# Side-chain requirements of a minibinder against a putative phage integrase

The target is a putative phage integrase protein from Nitrolancea hollandica, possibly a single domain of it. The site is a largely helical surface with adjoining strands and loops.

Target sequence: MMLPKELLEAYGEAEIIRRLMKRRYVNPDTGCWEWTGAKNSCGYGSLGLAGKHWYVHRLAAMIWLGLDPVSSLSVCHRCDIPACFNPAHQFLGTHADNIRDAYGKGRVDVPRRYGSTNGSSKLTELEVLAIRQLYAAGGISQRALGKRYKVSRTMISNIVSGKYWKHLPVAS

Starting minibinder, 66 residues: SAELAQFRRWLRVFRIGYELNGGDFRRAMEYIPLPREFRDLFFRFKREGALSPEAVRFFEAALRSQ

Computed backbone of the complex, before any changes:
């Protein structure tokens, strides 16, 4: 119910906590514990332990919330700050719950390795859905969307037409 | 109960922070604070007999340091 056995054997819980706290910035305005170390492209904190990379927010959930390391549950952020690992700002949810929460809040919190037509995708699934919604609502051109999301106008066209990301709903 | 399990996890982690800070409760509270609502939970769980005598002594010492 706690940290993976390999981490406990290599470091122990106290050393892992010390390493987490070493790179914590406590934001006085929000109470967030912002990770000051390495982050992935989505802004999630990463920590190298035992020759592997670990998500800092998941390590915190294992320690404070009792997340099983092999659980498929997502560690969701009430604060919407990807680099935050304050357990008071976390809750555990299914993948579906996390997607519904992100839609309700407008958050962009989706792994970037998921996109059927672009293996190194610059866009998350939530960004794709946001592009479709913004274009369908009118008032913004495909060119402007391309500039905003740093992709070509042609990519925006393929997104809004449904040619790419066919597994996601197309805005009506 | 789920509340007792969560209280025990946070108390355990707070104790680790206390030890990492040389057994100083003030530094431990600055390092990994205990949530305020845990005072009421502590008194409830103490009355219910859900905490070891050692855990009671430790938490009471932490409260006195405030």
């Amino acid at each position: 119910m706690m940290l993976p056995k390999e981490l406990l054997e290599a470091y122990g819980e106290a050393e892992i906590i010390r390493r987490l706290m070493k790179r914590r910035y406590v934001n006085p305005d929000t109470g967030c514990w912002e990770w000051t170390g390495a982050k992935n492209s989505c802004g999630y904190g990463s920590l190298g332990l035992a020759g592997k990379h670990w998500y800092v927010h998941r390590l915190a959930a294992m320690i404070w919330l009792g997340l099983d390391p092999v659980s498929s549950l997502s560690v969701c952020h009430r604060c919407d700050i990807p680099a935050c690992f304050n357990p008071a700002h976390q809750f555990l949810g299914t993948h579906a719950d996390n997607i519904r929460d992100a839609y309700g809040k407008g958050r962009v919190d989706v792994p970037r390795r998921y996109g059927s037509t672009n293996g190194s995708s610059k866009l998350t699934e939530l960004e794709v859905l946001a592009i479709r919604q913004l274009y369908a609502a009118g008032g913004i051109s495909q060119r402007a969307l391309g500039k905003r999301y740093k992709v070509s106008r042609t990519m925006i066209s393929n997104i809004v037409s449904g040619k790419y990301w066919k597994h996601l709903p197309v805005a009506s | 109960s789920a509340e007792l399990a969560q209280f025990r996890r946070w108390l355990r982690v707070f104790r680790i922070g206390y030890e990492l800070n040389g057994g100083d409760f003030r530094r431990a509270m600055e390092y990994i604070p205990l949530p305020r609502e845990f005072r009421d939970l502590f008194f409830r769980f103490k009355r219910e007999g859900a905490l070891s005598p050692e855990a009671v002594r430790f938490f009471e010492a932490a409260l006195r340091s405030q």

All structures and binding effects described here are computed predictions, not experimental findings.

In the starting complex, the binder's first helix lies against target E13, A14, I17, I63 through G66, and P87. Its second helix and the following loop reach target M21, R24 and W64. Each candidate carries one binder substitution and is compared with the parent sequence, the best design up to that point.

## E30M

E30M is examined first, and it diminishes predicted binding. Binder position 30, in the second helix, only grazes target R24 as either glutamate or methionine, while binder R12 gains packing against target E13. These contacts do not explain the decline, although losing a negative charge near an arginine may contribute.

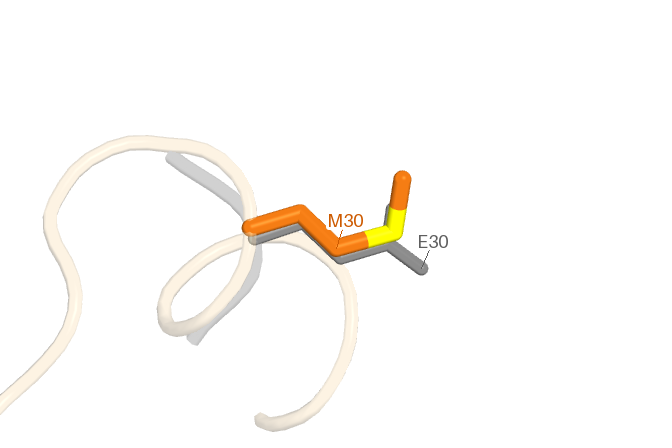
Close-up of E30M, with the old side chain in gray and the new one in orange; target residues, blue in these views, are too distant to appear here. Only one of the repeated predictions is pictured each time, with dashes for its possible hydrogen bonds; only those that persist from model to model count as bonds in the text.

## Y31E

For Y31E, the predicted binding verdict is strongly unfavorable. Binder Y31, in the second helix, packs against target M21 and makes a backbone hydrogen bond to R24. The glutamate variant has no reliable pose. A charged carboxylate is probably a poor replacement for an aromatic ring against methionine.

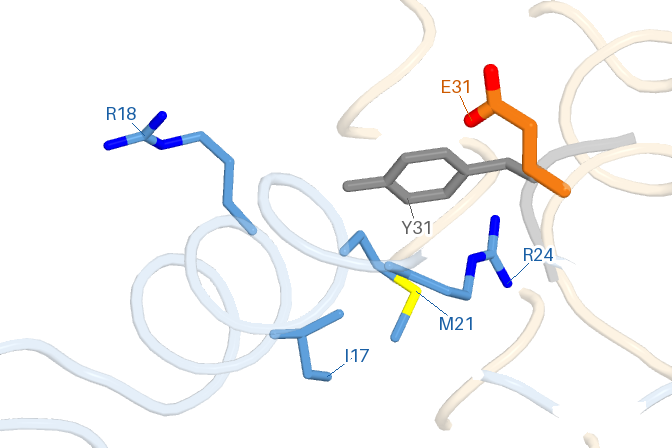
Y31E with target I17, R18, M21 and R24.

## R9K

The R9K variant should bind far less tightly than the parent sequence. From the first helix, binder R9 hydrogen-bonds to the backbone of target W64 and lies against L65 and G66. Lysine keeps the charge, yet the complex cannot be placed with confidence. Arginine's flat guanidinium group, with its several hydrogen-bond donors, appears to matter beyond charge alone.

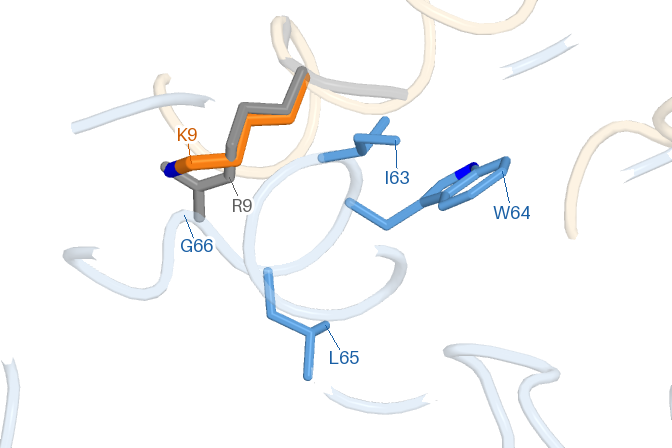
R9K with target I63, W64, L65 and G66.

## R9Y

Turning to R9Y, the substitution severely hurts predicted binding. No dependable pose emerges. Tyrosine offers a flat surface and a hydroxyl, but like lysine it presumably cannot reproduce the combined reach and hydrogen bonding of arginine along target W64 through G66.

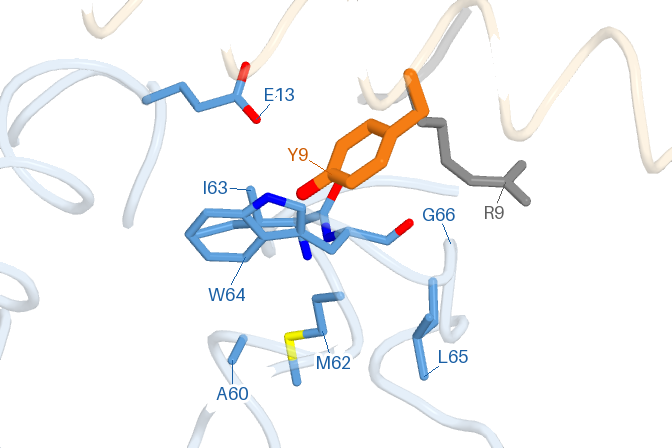
R9Y with nearby target residues, including I63, W64, L65 and G66.

## Y31N

Here Y31N is examined, and predicted binding is greatly diminished. As with glutamate, the binder's position becomes uncertain. Asparagine is neutral, so charge alone is unlikely to explain both results. Either replacement could still form a backbone hydrogen bond, which points to the loss of the ring against target M21 as the shared cause.

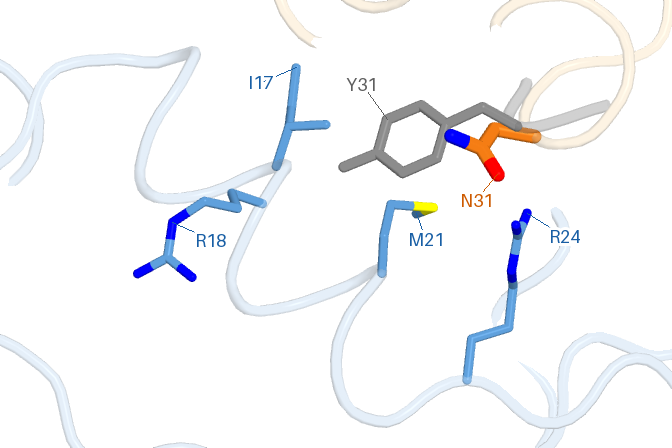
Y31N with target I17, R18, M21 and R24.

## R12I

For R12I, the computed verdict is strongly unfavorable. Binder R12, in the first helix, forms a salt bridge with target E13 and a hydrogen bond to the backbone of I63. An isoleucine side chain can make neither, which probably explains why the variant finds no well-defined pose.

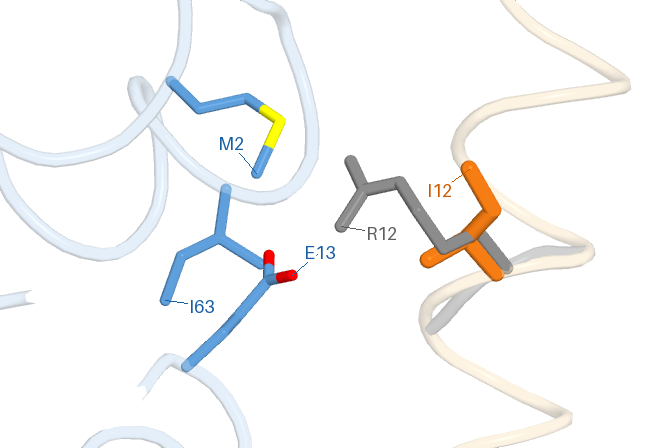
R12I with target M2, E13 and I63.

## Q6Y

The Q6Y variant should bind more tightly than the parent sequence. Binder Q6, early in the first helix, hydrogen-bonds to the backbone of target W64. Tyrosine gives up that bond and rests against L65, while binder R9 gains packing against W64. The added nonpolar contact plausibly outweighs a hydrogen bond for which water competes. Q6Y is carried forward into the parent sequence.

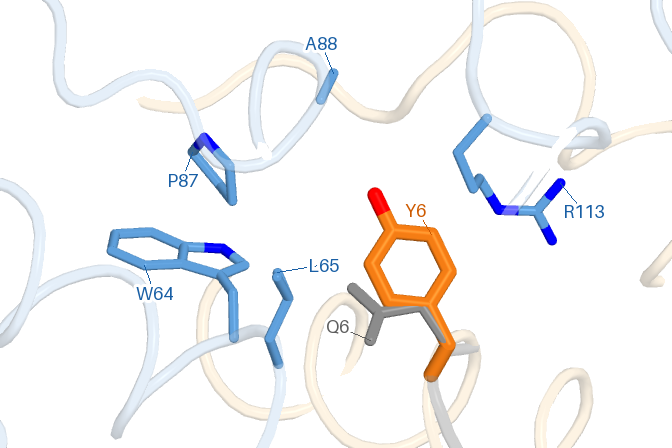
Q6Y with nearby target residues, including W64, L65 and P87.

## L41H

Turning to L41H, the substitution leaves predicted binding essentially unchanged. Binder position 41 lies in the third helix, and neither leucine nor histidine holds a lasting contact with the target, consistent with a position outside the interface. The parent sequence keeps L41.

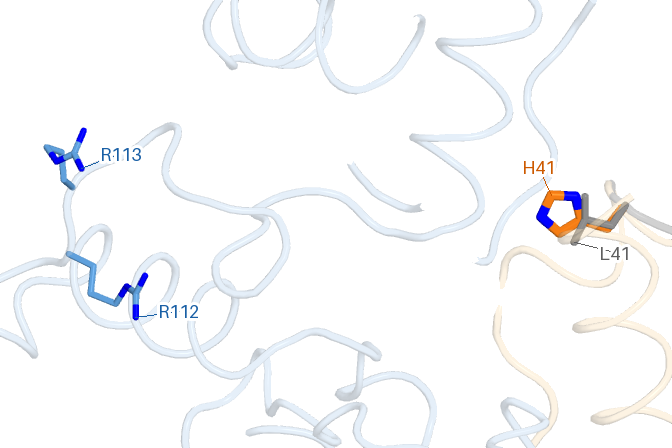
L41H with target R112 and R113.

## V13I

Here V13I is examined, and modelled binding is greatly diminished. Binder V13, in the first helix, sits against target I17 and W64. Isoleucine keeps both contacts and also touches I63, but the binder moves: its R9 loses contact with target L65, and its R12 loses the hydrogen bond to I63. One extra carbon seems enough to displace the helix from a tight seat.

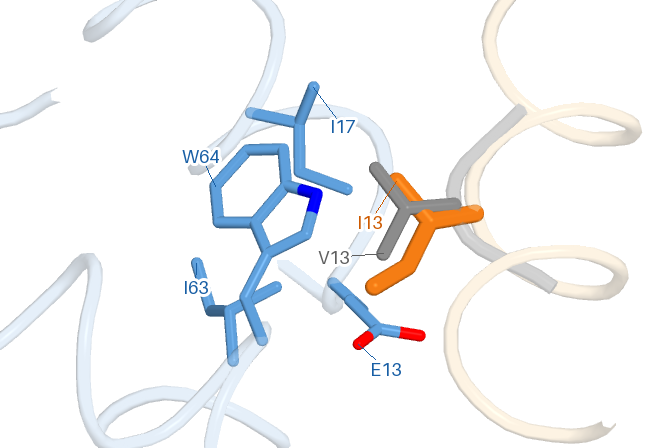
V13I with target E13, I17, I63 and W64.

## V13S

For V13S, the predicted verdict is strongly unfavorable. The variant cannot be positioned reliably. Serine is smaller than valine and would put a hydroxyl against the nonpolar surfaces of target I17 and W64. Together with V13I, this suggests that the position needs both hydrophobic character and a close match in size.

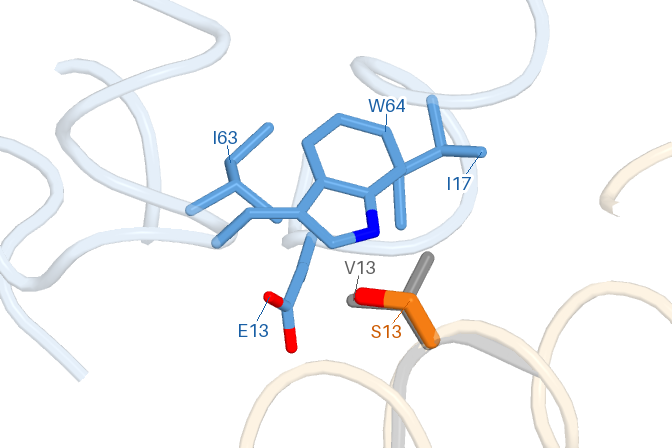
V13S with target E13, I17, I63 and W64.

## I32Q

The I32Q variant should bind far less tightly than the parent sequence. Binder I32, in the loop after the second helix, packs against target M21 and W64. Glutamine retains W64 and adds a hydrogen bond to it, but loses M21. In the altered pose, binder A2, V13 and L20 touch target P169, I63 and A14, respectively, while binder R12 loses its hydrogen bond to I63. The new contacts apparently do not make up for the lost hydrophobic fit.

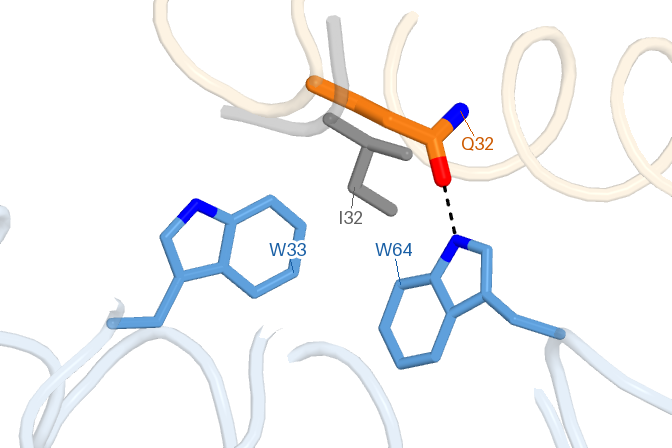
I32Q with target W33 and W64.

## W10I

Turning to W10I, the substitution hurts predicted binding. Binder W10, in the first helix, covers target W64 and P87, whereas isoleucine only brushes W64. The binder repositions, its R9 loses packing against target W64 and L65, and its R12 loses the hydrogen bond to I63. The broad indole ring likely steadies these neighboring interactions.

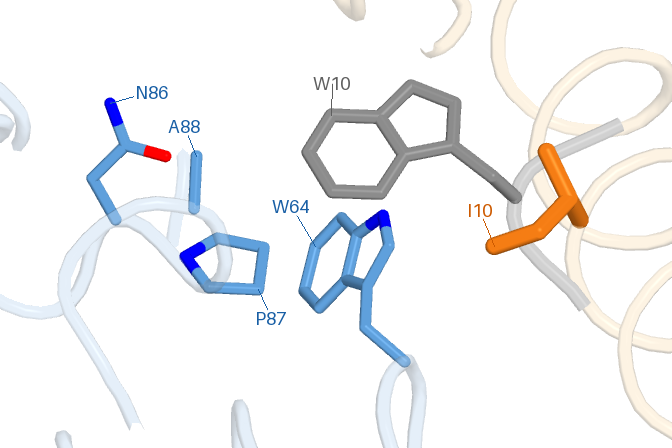
W10I with target W64, N86, P87 and A88.

## E3K

Here E3K is examined, and predicted binding is essentially unaffected. Binder position 3, at the start of the first helix, has no persistent target contact before or after the change, which may be why it tolerates a charge reversal. The parent sequence keeps E3.

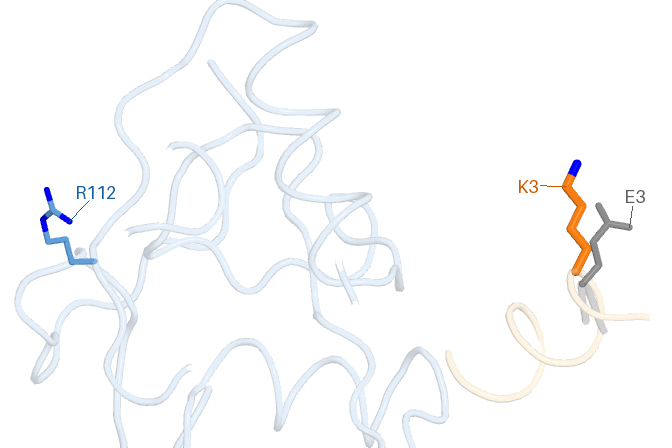
E3K with target R112.

## E37D

For E37D, the computed verdict is unfavorable. The substitution shortens an acidic side chain in the binder's third helix, and neither residue engages the target consistently. The contacts therefore offer no explanation, though aspartate's lower helix propensity is one possibility.

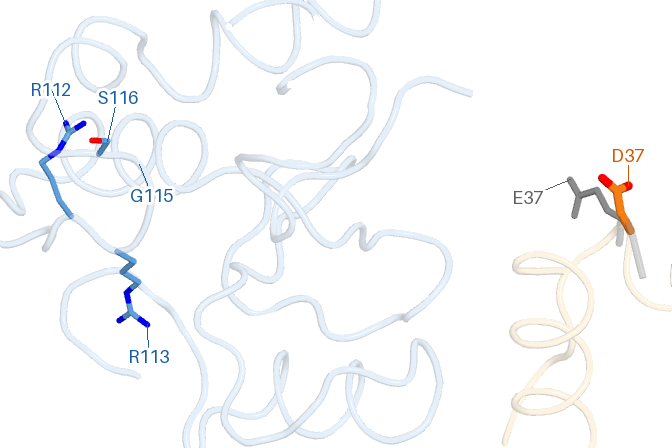
E37D with target R112, R113, G115 and S116.

## I32V

The I32V variant should bind less tightly than the parent sequence. Valine in this binder loop still meets target W64 but no longer reaches M21. The penalty is milder than with glutamine, which suggests that keeping a nonpolar side chain helps but that isoleucine's extra length also counts.

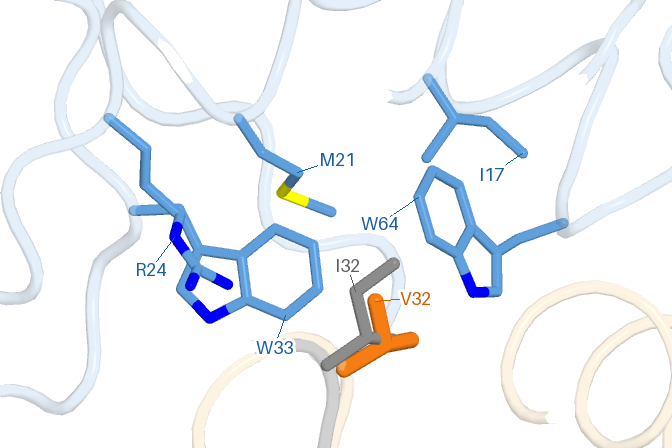
I32V with target I17, M21, R24, W33 and W64.

## I32K

Turning to I32K, the substitution severely hurts predicted binding. The variant yields no trustworthy pose. Lysine would bring a charge to the space between target M21 and W64. All three replacements are consistent with a preference for a sufficiently large hydrophobic side chain in this binding arrangement.

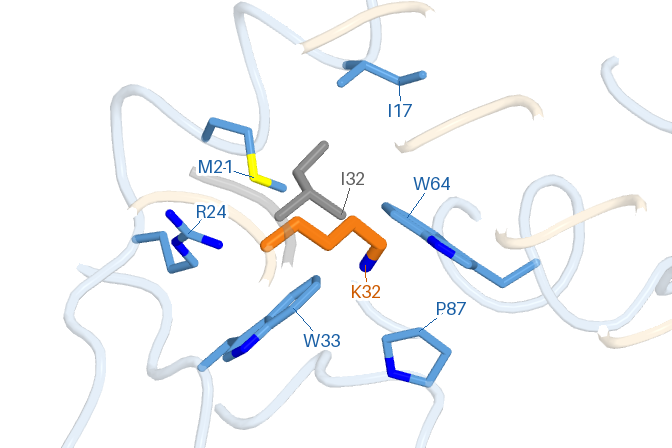
I32K with nearby target residues, including M21, R24, W33 and W64.

## L34E

Here L34E is examined, and predicted binding is greatly enhanced. Binder L34, in the same loop as I32, has no stable target contact. Glutamate packs against target A88, and the binder settles into a different pose. Binder W10 gains a hydrogen bond to the backbone of target W64 and loses contact with P87. The backbone hydrogen bond to target R24 passes from binder Y31 to E30, Y31 gains packing against target I17, and binder I32 leaves target M21.

The glutamate forms no salt bridge, so the benefit more likely comes from this reseating than from charge pairing. L34E is carried forward.

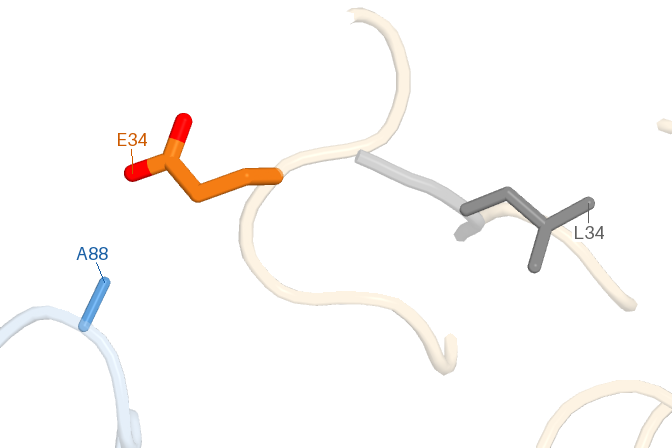
L34E with target A88.

## R27A

For R27A, the predicted verdict is neutral. Neither arginine nor alanine at this position in the binder's second helix maintains a contact with the target, so the long charged side chain seems dispensable. The parent sequence keeps R27.

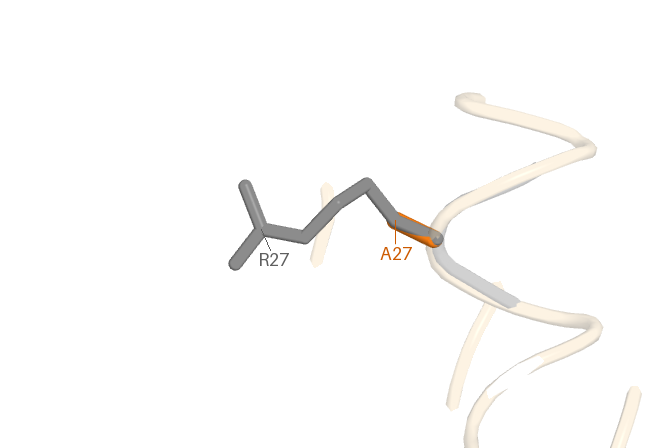
R27A, with no target residue near enough to be drawn.

## The resulting design

The best design combines Q6Y and L34E. It is predicted to bind far better than the starting sequence, and its interface is modelled with confidence.

Final sequence: SAELAYFRRWLRVFRIGYELNGGDFRRAMEYIPEPREFRDLFFRFKREGALSPEAVRFFEAALRSQ

In this complex, binder L20 meets target R18, binder P33 lies against target W33, W64 and P87, and the backbone of binder Y31 hydrogen-bonds to target W64. Binder Y6 and I32 are no longer among the interface contacts, so their roles appear to depend on the pose.

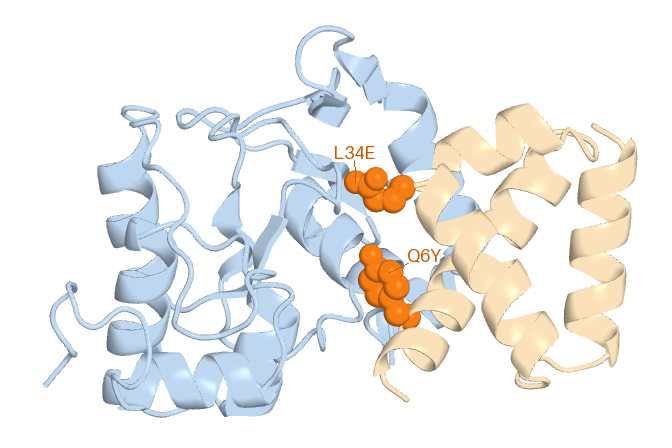
The whole final complex, with the target in pale blue, the binder in pale orange and the side chains that differ from the start as orange spheres.

## What the target wants from a binder

The predictions favor a close nonpolar fit around target I17, M21 and W64. On the binder, this means tryptophan at position 10, valine at 13 and tyrosine at 31, with I16 and P33 also present at the interface but untested. They also favor two arginines, R9 along target L65 and G66 and R12 paired with target E13. Tyrosine at 6 and glutamate at 34 each improve predicted binding, and isoleucine is the preferred residue at 32, although its replacements were tested only before L34E altered the pose.

The changes to avoid are polar or charged replacements at binder positions 13, 31 and 32, smaller side chains at 10 and 32, extra bulk at 13, and replacement of either interface arginine, even by lysine at 9. Positions 3, 27 and 41 tolerate the substitutions tried, but the predicted losses with E30M and E37D show that a position with little or no target contact is not always free to vary.